# Designing a nanobody against UPF0102 protein DDZ73_16365

How can a binder cover exposed hydrocarbon while accommodating the charged groups beside it? This site on UPF0102 protein DDZ73_16365 combines strands bearing leucine, valine and isoleucine with an arginine-bearing helix and polar loops. Burying nonpolar surface is generally favourable, but taking water away from a polar group is costly unless it finds a new partner.

None of these binders has been made or tested; structures and outcomes alike are computed.

Target sequence: MKRRPPGSHHWSEDIAAEFLQRQGLVLLLRNYRSRTGEIDLIMIDGQTLVFIEVKQRRDSQFGRPEEAVSRAKQAKLRRTAASYLQRHDRLQSRPCRFDVVAITGSPHAPDCRWIQNAFH

Starting nanobody sequence: EVQLVESGGGLVQPGGSLTLSCAASGSLSDIFWVAWYRQAPGKKRELVAGIDSAGNTNYMDSVKGRFTISRDNAKNSVYLQMNSLRAEDTAVYYCAAIPFDSIPPDYWGQGTLVTVSS

Predicted starting complex, target first:
Amino acid sequence: MKRRPPGSHHWSEDIAAEFLQRQGLVLLLRNYRSRTGEIDLIMIDGQTLVFIEVKQRRDSQFGRPEEAVSRAKQAKLRRTAASYLQRHDRLQSRPCRFDVVAITGSPHAPDCRWIQNAFH
Amino acid sequence: EVQLVESGGGLVQPGGSLTLSCAASGSLSDIFWVAWYRQAPGKKRELVAGIDSAGNTNYMDSVKGRFTISRDNAKNSVYLQMNSLRAEDTAVYYCAAIPFDSIPPDYWGQGTLVTVSS
């Protein structure tokens, strides 16, 4: 099996997407952009629309605070998700949530931590 | 209820082109997301390209620039234009859909075979 050679700047998002797909989520979009910001992954988990931030860290010695999303980033993610939902006005009745996937290690031996409902 | 029927598969030489079609029996305007998946023998089914109701698209890296997904709500159809085909594109291609008012994709087509043979 060949690996795509120049994907080092995208490998953590690919790893996160594959991990979440193994958990049963359906991938819709990667790197969604609007005027208010961008969302790394948009997926569906059952009836819930999930907006996902992928965070990459070089080591695992840091605790859960390294996985936190700043208040400014949270606000940007909320605005970008709202922009997506407004373009799909019939989706506004679906439950939504914001998740974080924290990736440590290397592309060949990644460690994934999935934090569901990381913020509201 | 939505039924999906794929067509357009076939045998093609490397570097050739094919257009796959996915026709919906219901209204495509009730579908918020449609995607093409493919599965080669002995491999996992993988997302090739997807399009939502606003026209946002997603492509796997190996097909970006070669494949184009589009939807035509008036014709109740989604298309996958495949150019510069390679042997590794050989697979059964499936269309799948998520309606606005339903839970994850319960609607899949039967598949259409694409064979790229040198």

Numbering is sequential along each chain, with no antibody scheme. Every mutation is in the binder, and each variant is built on the current lead, initially the starting nanobody.

## Contacts from CDR2 and CDR3

Does Y59->K favour or disfavour binding to the target?

Prediction: It does neither, and the current lead stays. This CDR2 residue hydrogen-bonds to target R30 through its backbone, whether it is tyrosine or lysine. That probably explains why the side chain matters little.

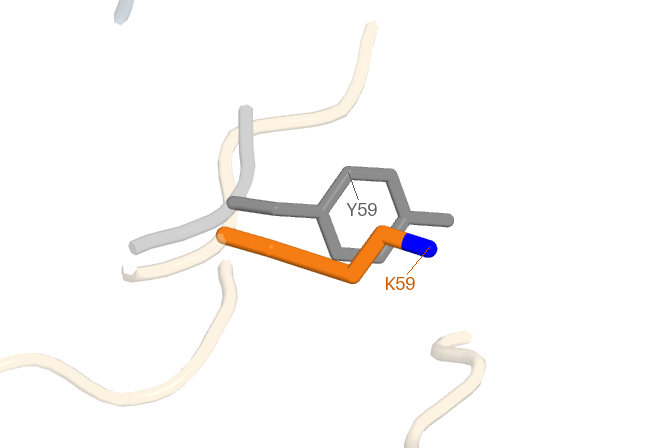
Y59->K, with the old side chain gray and the new one orange; target residues, blue in the close-ups, are too distant to appear here. Dashes in these pictures mark polar contacts in a single prediction; the text counts only contacts that most of the models share.

Would F100->Y be likely to compromise the binder's hold on the target?

Prediction: Unlikely; the hold probably stays the same, and the mutation is not kept. In CDR3, either ring rests against target R90 and L91. The variant adds a backbone hydrogen bond to target R94, without evident benefit.

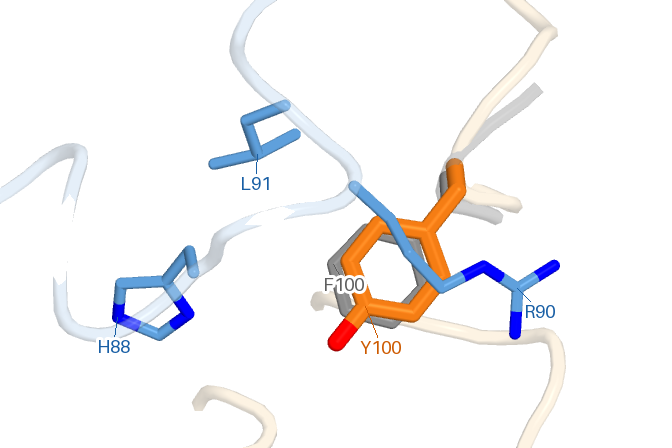
F100->Y beside target H88, R90 and L91.

Is it true that N56->D with I103->L would leave binding unaffected?

Prediction: No, binding is expected to rise, and this variant becomes the current lead. In CDR2, D56 keeps the contact with target L29, gives up target Y32 and forms a salt bridge with target R87. In CDR3, L103 stays against target Q47 but leaves G46, while binder Y59 loses its bond to target R30. The new charge pair is a plausible source of the gain, though neither mutation is tried alone.

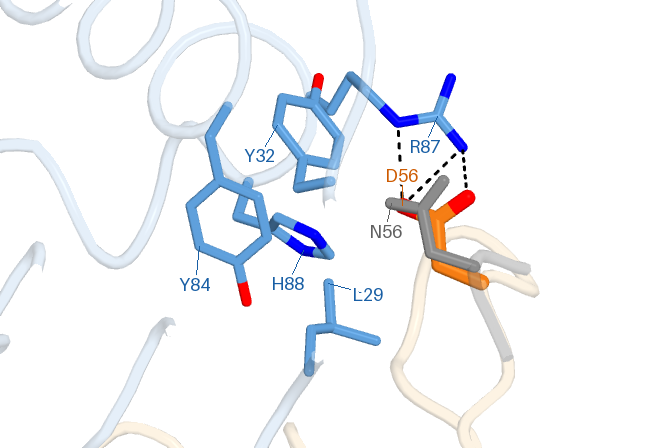
N56->D among target L29, Y32, Y84, R87 and H88.

## The target's helix and nearby loops

Which binds more strongly, the variant with S29->A and F100->P or the current lead?

Prediction: The current lead does, so both mutations are dropped. In CDR1, the backbone hydrogen bond from S29 to target R90 fades to a glancing contact. P100 still meets target R90 and bonds to R94 through its backbone, as F100 does in the current lead, but no longer reaches target L91. Either loss could contribute.

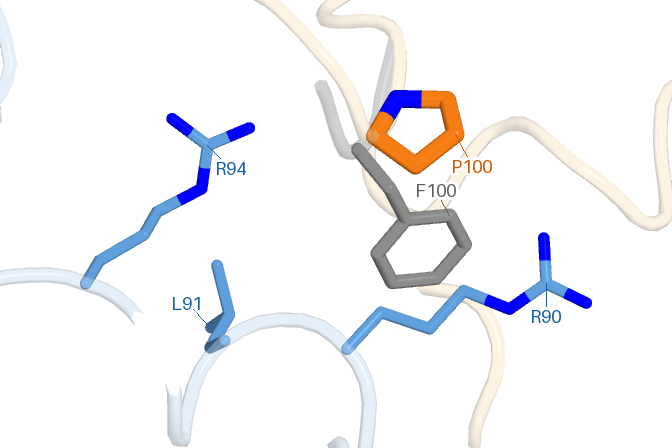
F100->P beside target R90, L91 and R94.

Is binding favoured or disfavoured by D52->T?

Prediction: It is strongly disfavoured, and D52 stays. This CDR2 aspartate lies against target H88 and hydrogen-bonds to it. The threonine variant cannot be placed reliably, so its contacts are unknown. A side chain that branches close to the backbone may lack the reach or shape to meet the histidine.

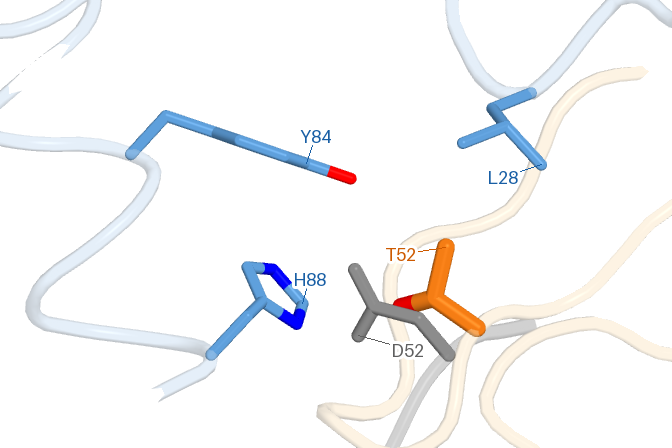
D52->T near target L28, Y84 and H88.

Would F100->Y together with D101->N be likely to loosen the binder's grip?

Prediction: Unlikely; the grip looks about the same, and neither mutation is kept. Tyrosine reproduces the contacts of phenylalanine with target R90, L91 and R94. Binder D101 only grazes target Q47 and R94, and N101 finds no lasting partner, so there seems little to lose by removing this charge.

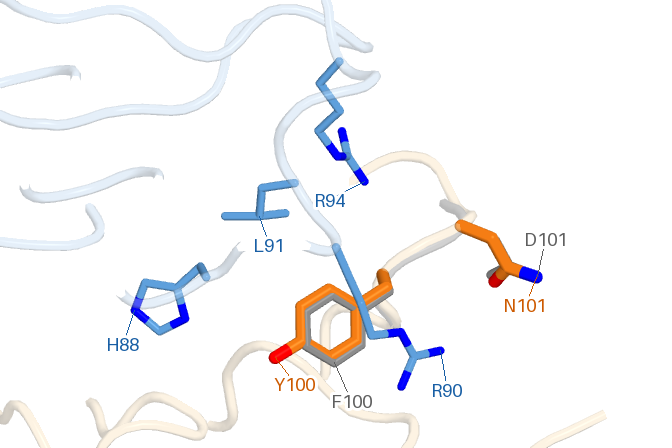
F100->Y and D101->N with target H88, R90, L91 and R94.

Is it true that L103->S would leave binding unchanged?

Prediction: Yes, essentially unchanged, and L103 remains. Both side chains sit against target Q47, and serine also hydrogen-bonds to it. The polar contact may make up for the smaller nonpolar surface.

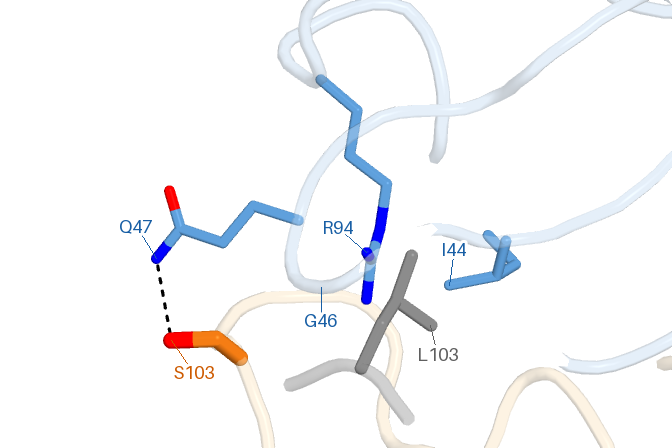
L103->S near target I44, G46, Q47 and R94.

How does F100->L rank against the current lead in binding strength?

Prediction: The current lead binds far more strongly and is retained. F100 covers target R90 and L91 and makes a backbone bond to R94, whereas the leucine variant has no dependable modelled position. Since tyrosine is tolerated, the site seems to prefer a broad, flat ring, which can lie along both arginine and leucine. Hydrophobicity alone appears insufficient.

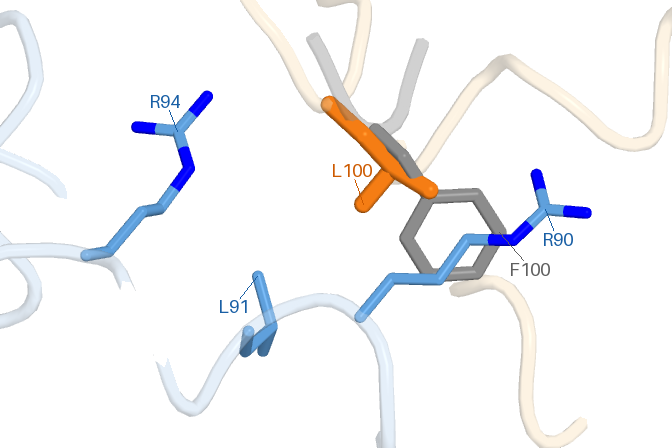
F100->L with target R90, L91 and R94.

## The hydrophobic patch and its borders

Does F32->L favour or disfavour binding?

Prediction: It disfavours binding and is set aside. In CDR1, F32 spans target L28 on a strand and H88 and L91 around the helix. Leucine retains only L91, suggesting that it is too small to bridge the two surfaces.

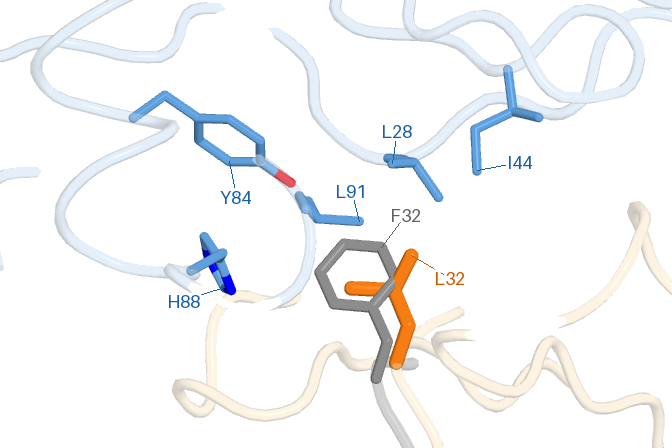
F32->L among target L28, I44, Y84, H88 and L91.

Is I98->Y likely to compromise the hold on the target?

Prediction: Yes, the hold probably weakens, so I98 stays. In the current lead, this CDR3 isoleucine lightly brushes target V26, L28 and I44. Tyrosine makes fuller contact with V26, but binder D56 comes away from target L29. The bulkier ring may shift how the nanobody sits, improving one contact at the expense of another.

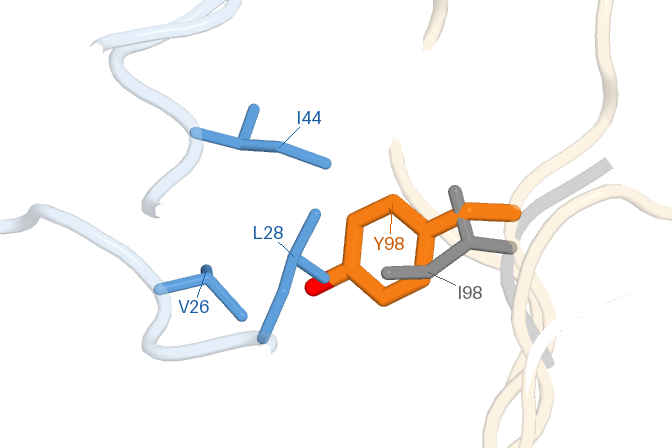
I98->Y facing target V26, L28 and I44.

Is it true that binding would be unaffected by D30->S with N58->G?

Prediction: No, binding is expected to drop, and the pair is discarded. Binder D30 forms a salt bridge with target R90, and binder N58 rests on target L29; their replacements hardly reach those partners. Binder D56 also loses target L29, although binder D101 gains a backbone bond to target R94. Lost charge pairing and lost packing are both plausible causes, and this variant cannot separate them.

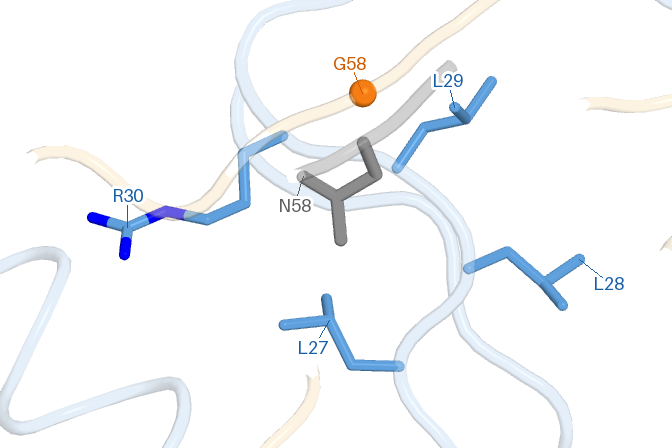
N58->G alongside target L27, L28, L29 and R30.

Which holds the target more strongly, the F100->D variant or the current lead?

Prediction: The current lead, by a wide margin, so F100 stays. No trustworthy arrangement emerges to replace the contacts with target R90, L91 and R94. Although the arginines might seem to invite a negative charge, aspartate lacks the aromatic surface that this position apparently needs.

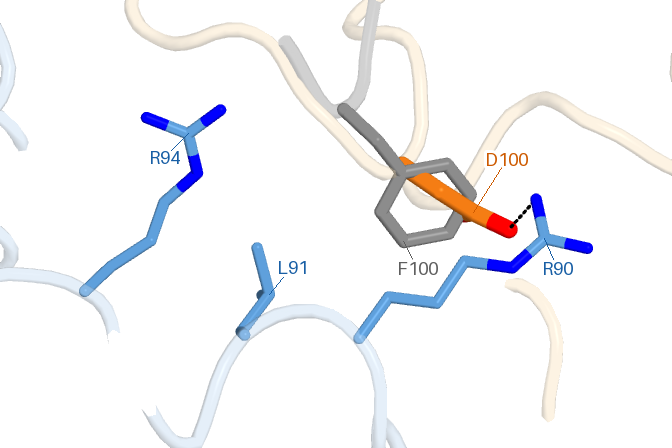
F100->D near target R90, L91 and R94.

Does F32->M work for or against binding?

Prediction: It works against binding and is not kept. The contacts of F32 with target L28, H88 and L91 give way to an uncertain placement. Taken with the leucine result, this suggests that a rigid ring fills the space better than a flexible nonpolar chain.

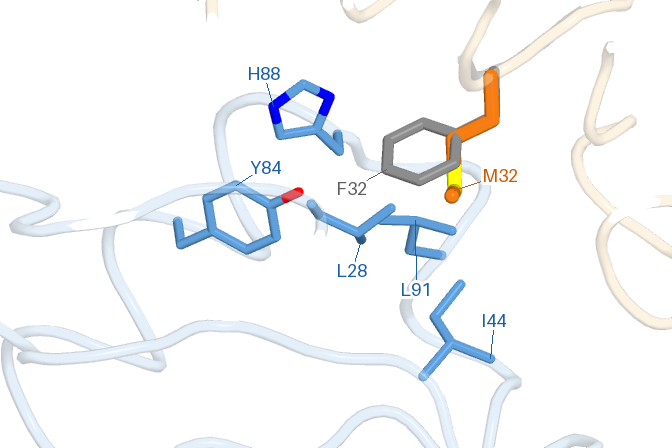
F32->M with target L28, I44, Y84, H88 and L91.

Would P105->I be likely to weaken the binder's hold?

Prediction: Unlikely; the hold would probably tighten, and this variant becomes the current lead. P105 in CDR3 touches target V26 in the starting design but has no consistent partner by this stage. Isoleucine restores that contact, while binder A54 loses one with target R87. Covering the exposed valine with a branched hydrocarbon plausibly accounts for the gain.

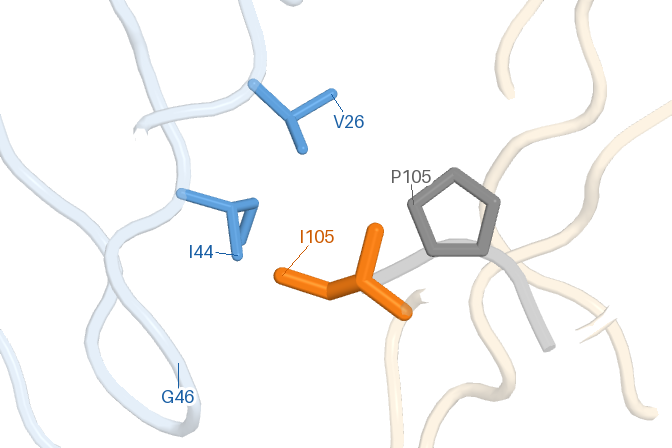
P105->I beside target V26, I44 and G46.

## Across the three binding loops

Is it true that S29->P would make no difference to binding?

Prediction: Yes, essentially none, and S29 remains. Proline loses the backbone hydrogen bond to target R90 and only skims that residue. Meanwhile, target R94 gains a backbone bond from binder D101 and a contact with binder L103, which may offset the loss.

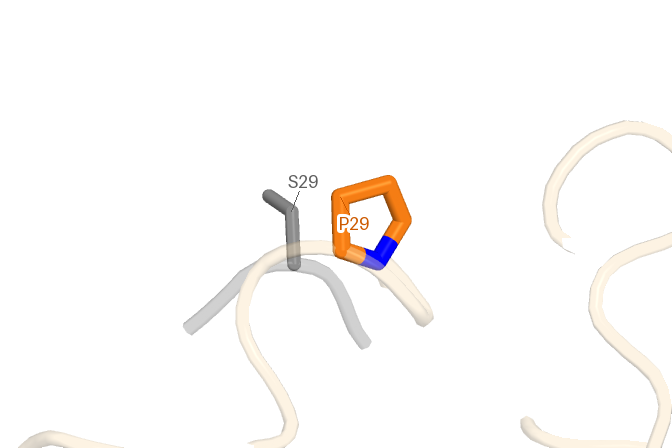
S29->P, with no target residue near enough to be drawn.

Between the D52->Q variant and the current lead, which binds more strongly?

Prediction: Neither; they look equivalent, and D52 is retained. Glutamine preserves the packing and hydrogen bonding with target H88 and extends both to target Y84. Binder S53 loses its bond to H88, while binder A54 settles against it. Set beside the threonine result, this suggests that a suitably placed polar group matters more than negative charge.

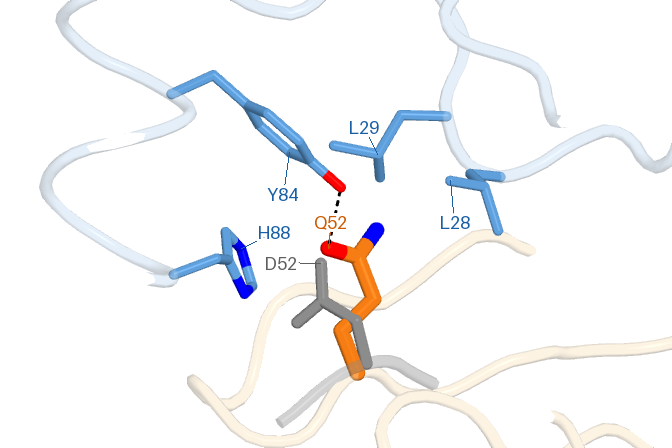
D52->Q among target L28, L29, Y84 and H88.

Does P104->R favour or disfavour binding to the target?

Prediction: It favours binding, and the variant becomes the current lead. The direct contacts do not explain why: proline just grazes target Q47, and arginine just grazes target G46 and Q47. Nearby, binder L103 gains contacts with target I44 and R94, and binder D101 gains a backbone bond to R94. Replacing proline may let CDR3 settle better, although similar R94 contacts bring no net gain with S29->P.

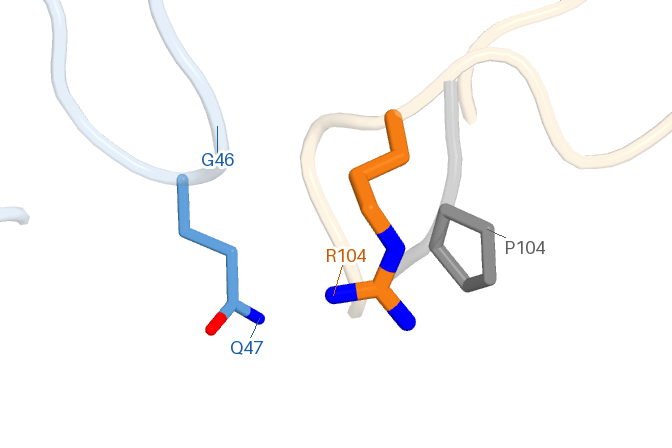
P104->R beside target G46 and Q47.

Would W33->F with D101->S be likely to compromise the hold on the target?

Prediction: Unlikely; the hold probably stays the same, and neither mutation is adopted. In CDR1, W33 covers target V26 and L28, while the smaller phenylalanine keeps only L28. Binder N58 also comes to rest on L28, perhaps compensating. S101 retains the bond to target R94, which runs through the backbone.

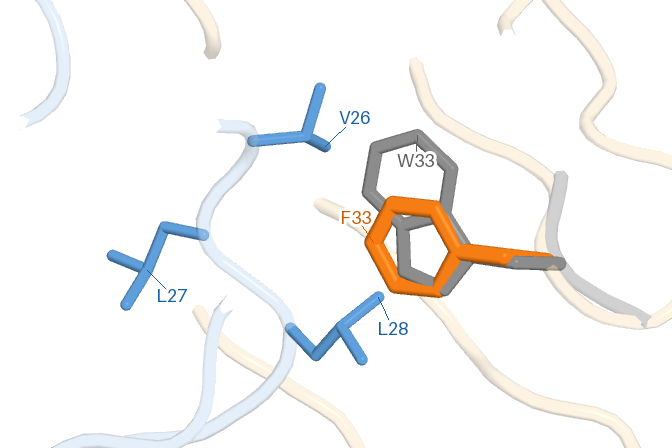
W33->F facing target V26, L27 and L28.

## The interface as a whole

The best design carries N56->D, L103 from I103->L, P104->R and P105->I. It is predicted to bind far better than the starting nanobody, and its interface is modelled with confidence.

Final nanobody sequence: EVQLVESGGGLVQPGGSLTLSCAASGSLSDIFWVAWYRQAPGKKRELVAGIDSAGDTNYMDSVKGRFTISRDNAKNSVYLQMNSLRAEDTAVYYCAAIPFDSLRIDYWGQGTLVTVSS

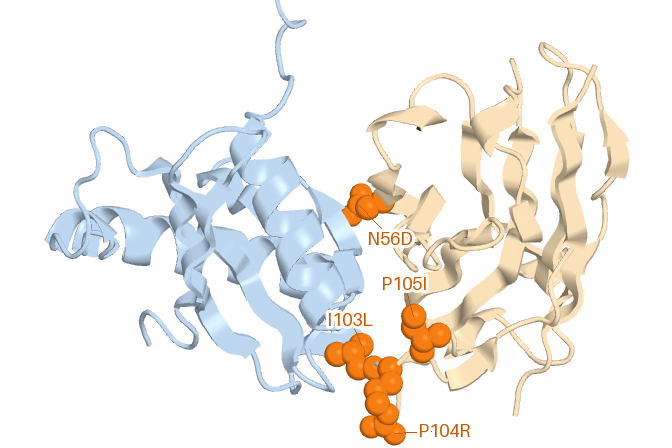
The final complex, with the target pale blue, the binder pale orange and the side chains that differ from the start shown as orange spheres.

What does this target want from a binder?

The predictions favour an aromatic centre, with binder F32 bridging target L28, H88 and L91, and phenylalanine or tyrosine at binder position 100 against target R90 and L91. Nonpolar side chains cover the strands: binder I105 meets target V26, binder L47 meets target L27, and an aromatic residue at binder position 33 meets target L28.

Around that centre, they favour acidic partners for the target's arginines. Binder D30 pairs with R90, D56 with R87 and D61 with R30, although no variant isolates the value of any one pair. Binder position 52 suits aspartate or glutamine, both able to hydrogen-bond to target H88, and position 104 does better with arginine than proline. Binder positions 59, 101 and 103 tolerate the replacements tried.

The predictions argue most strongly against leucine or aspartate at binder position 100 and threonine at 52. They also discourage leucine or methionine at 32, tyrosine at 98, and the paired mutations S29->A with F100->P and D30->S with N58->G.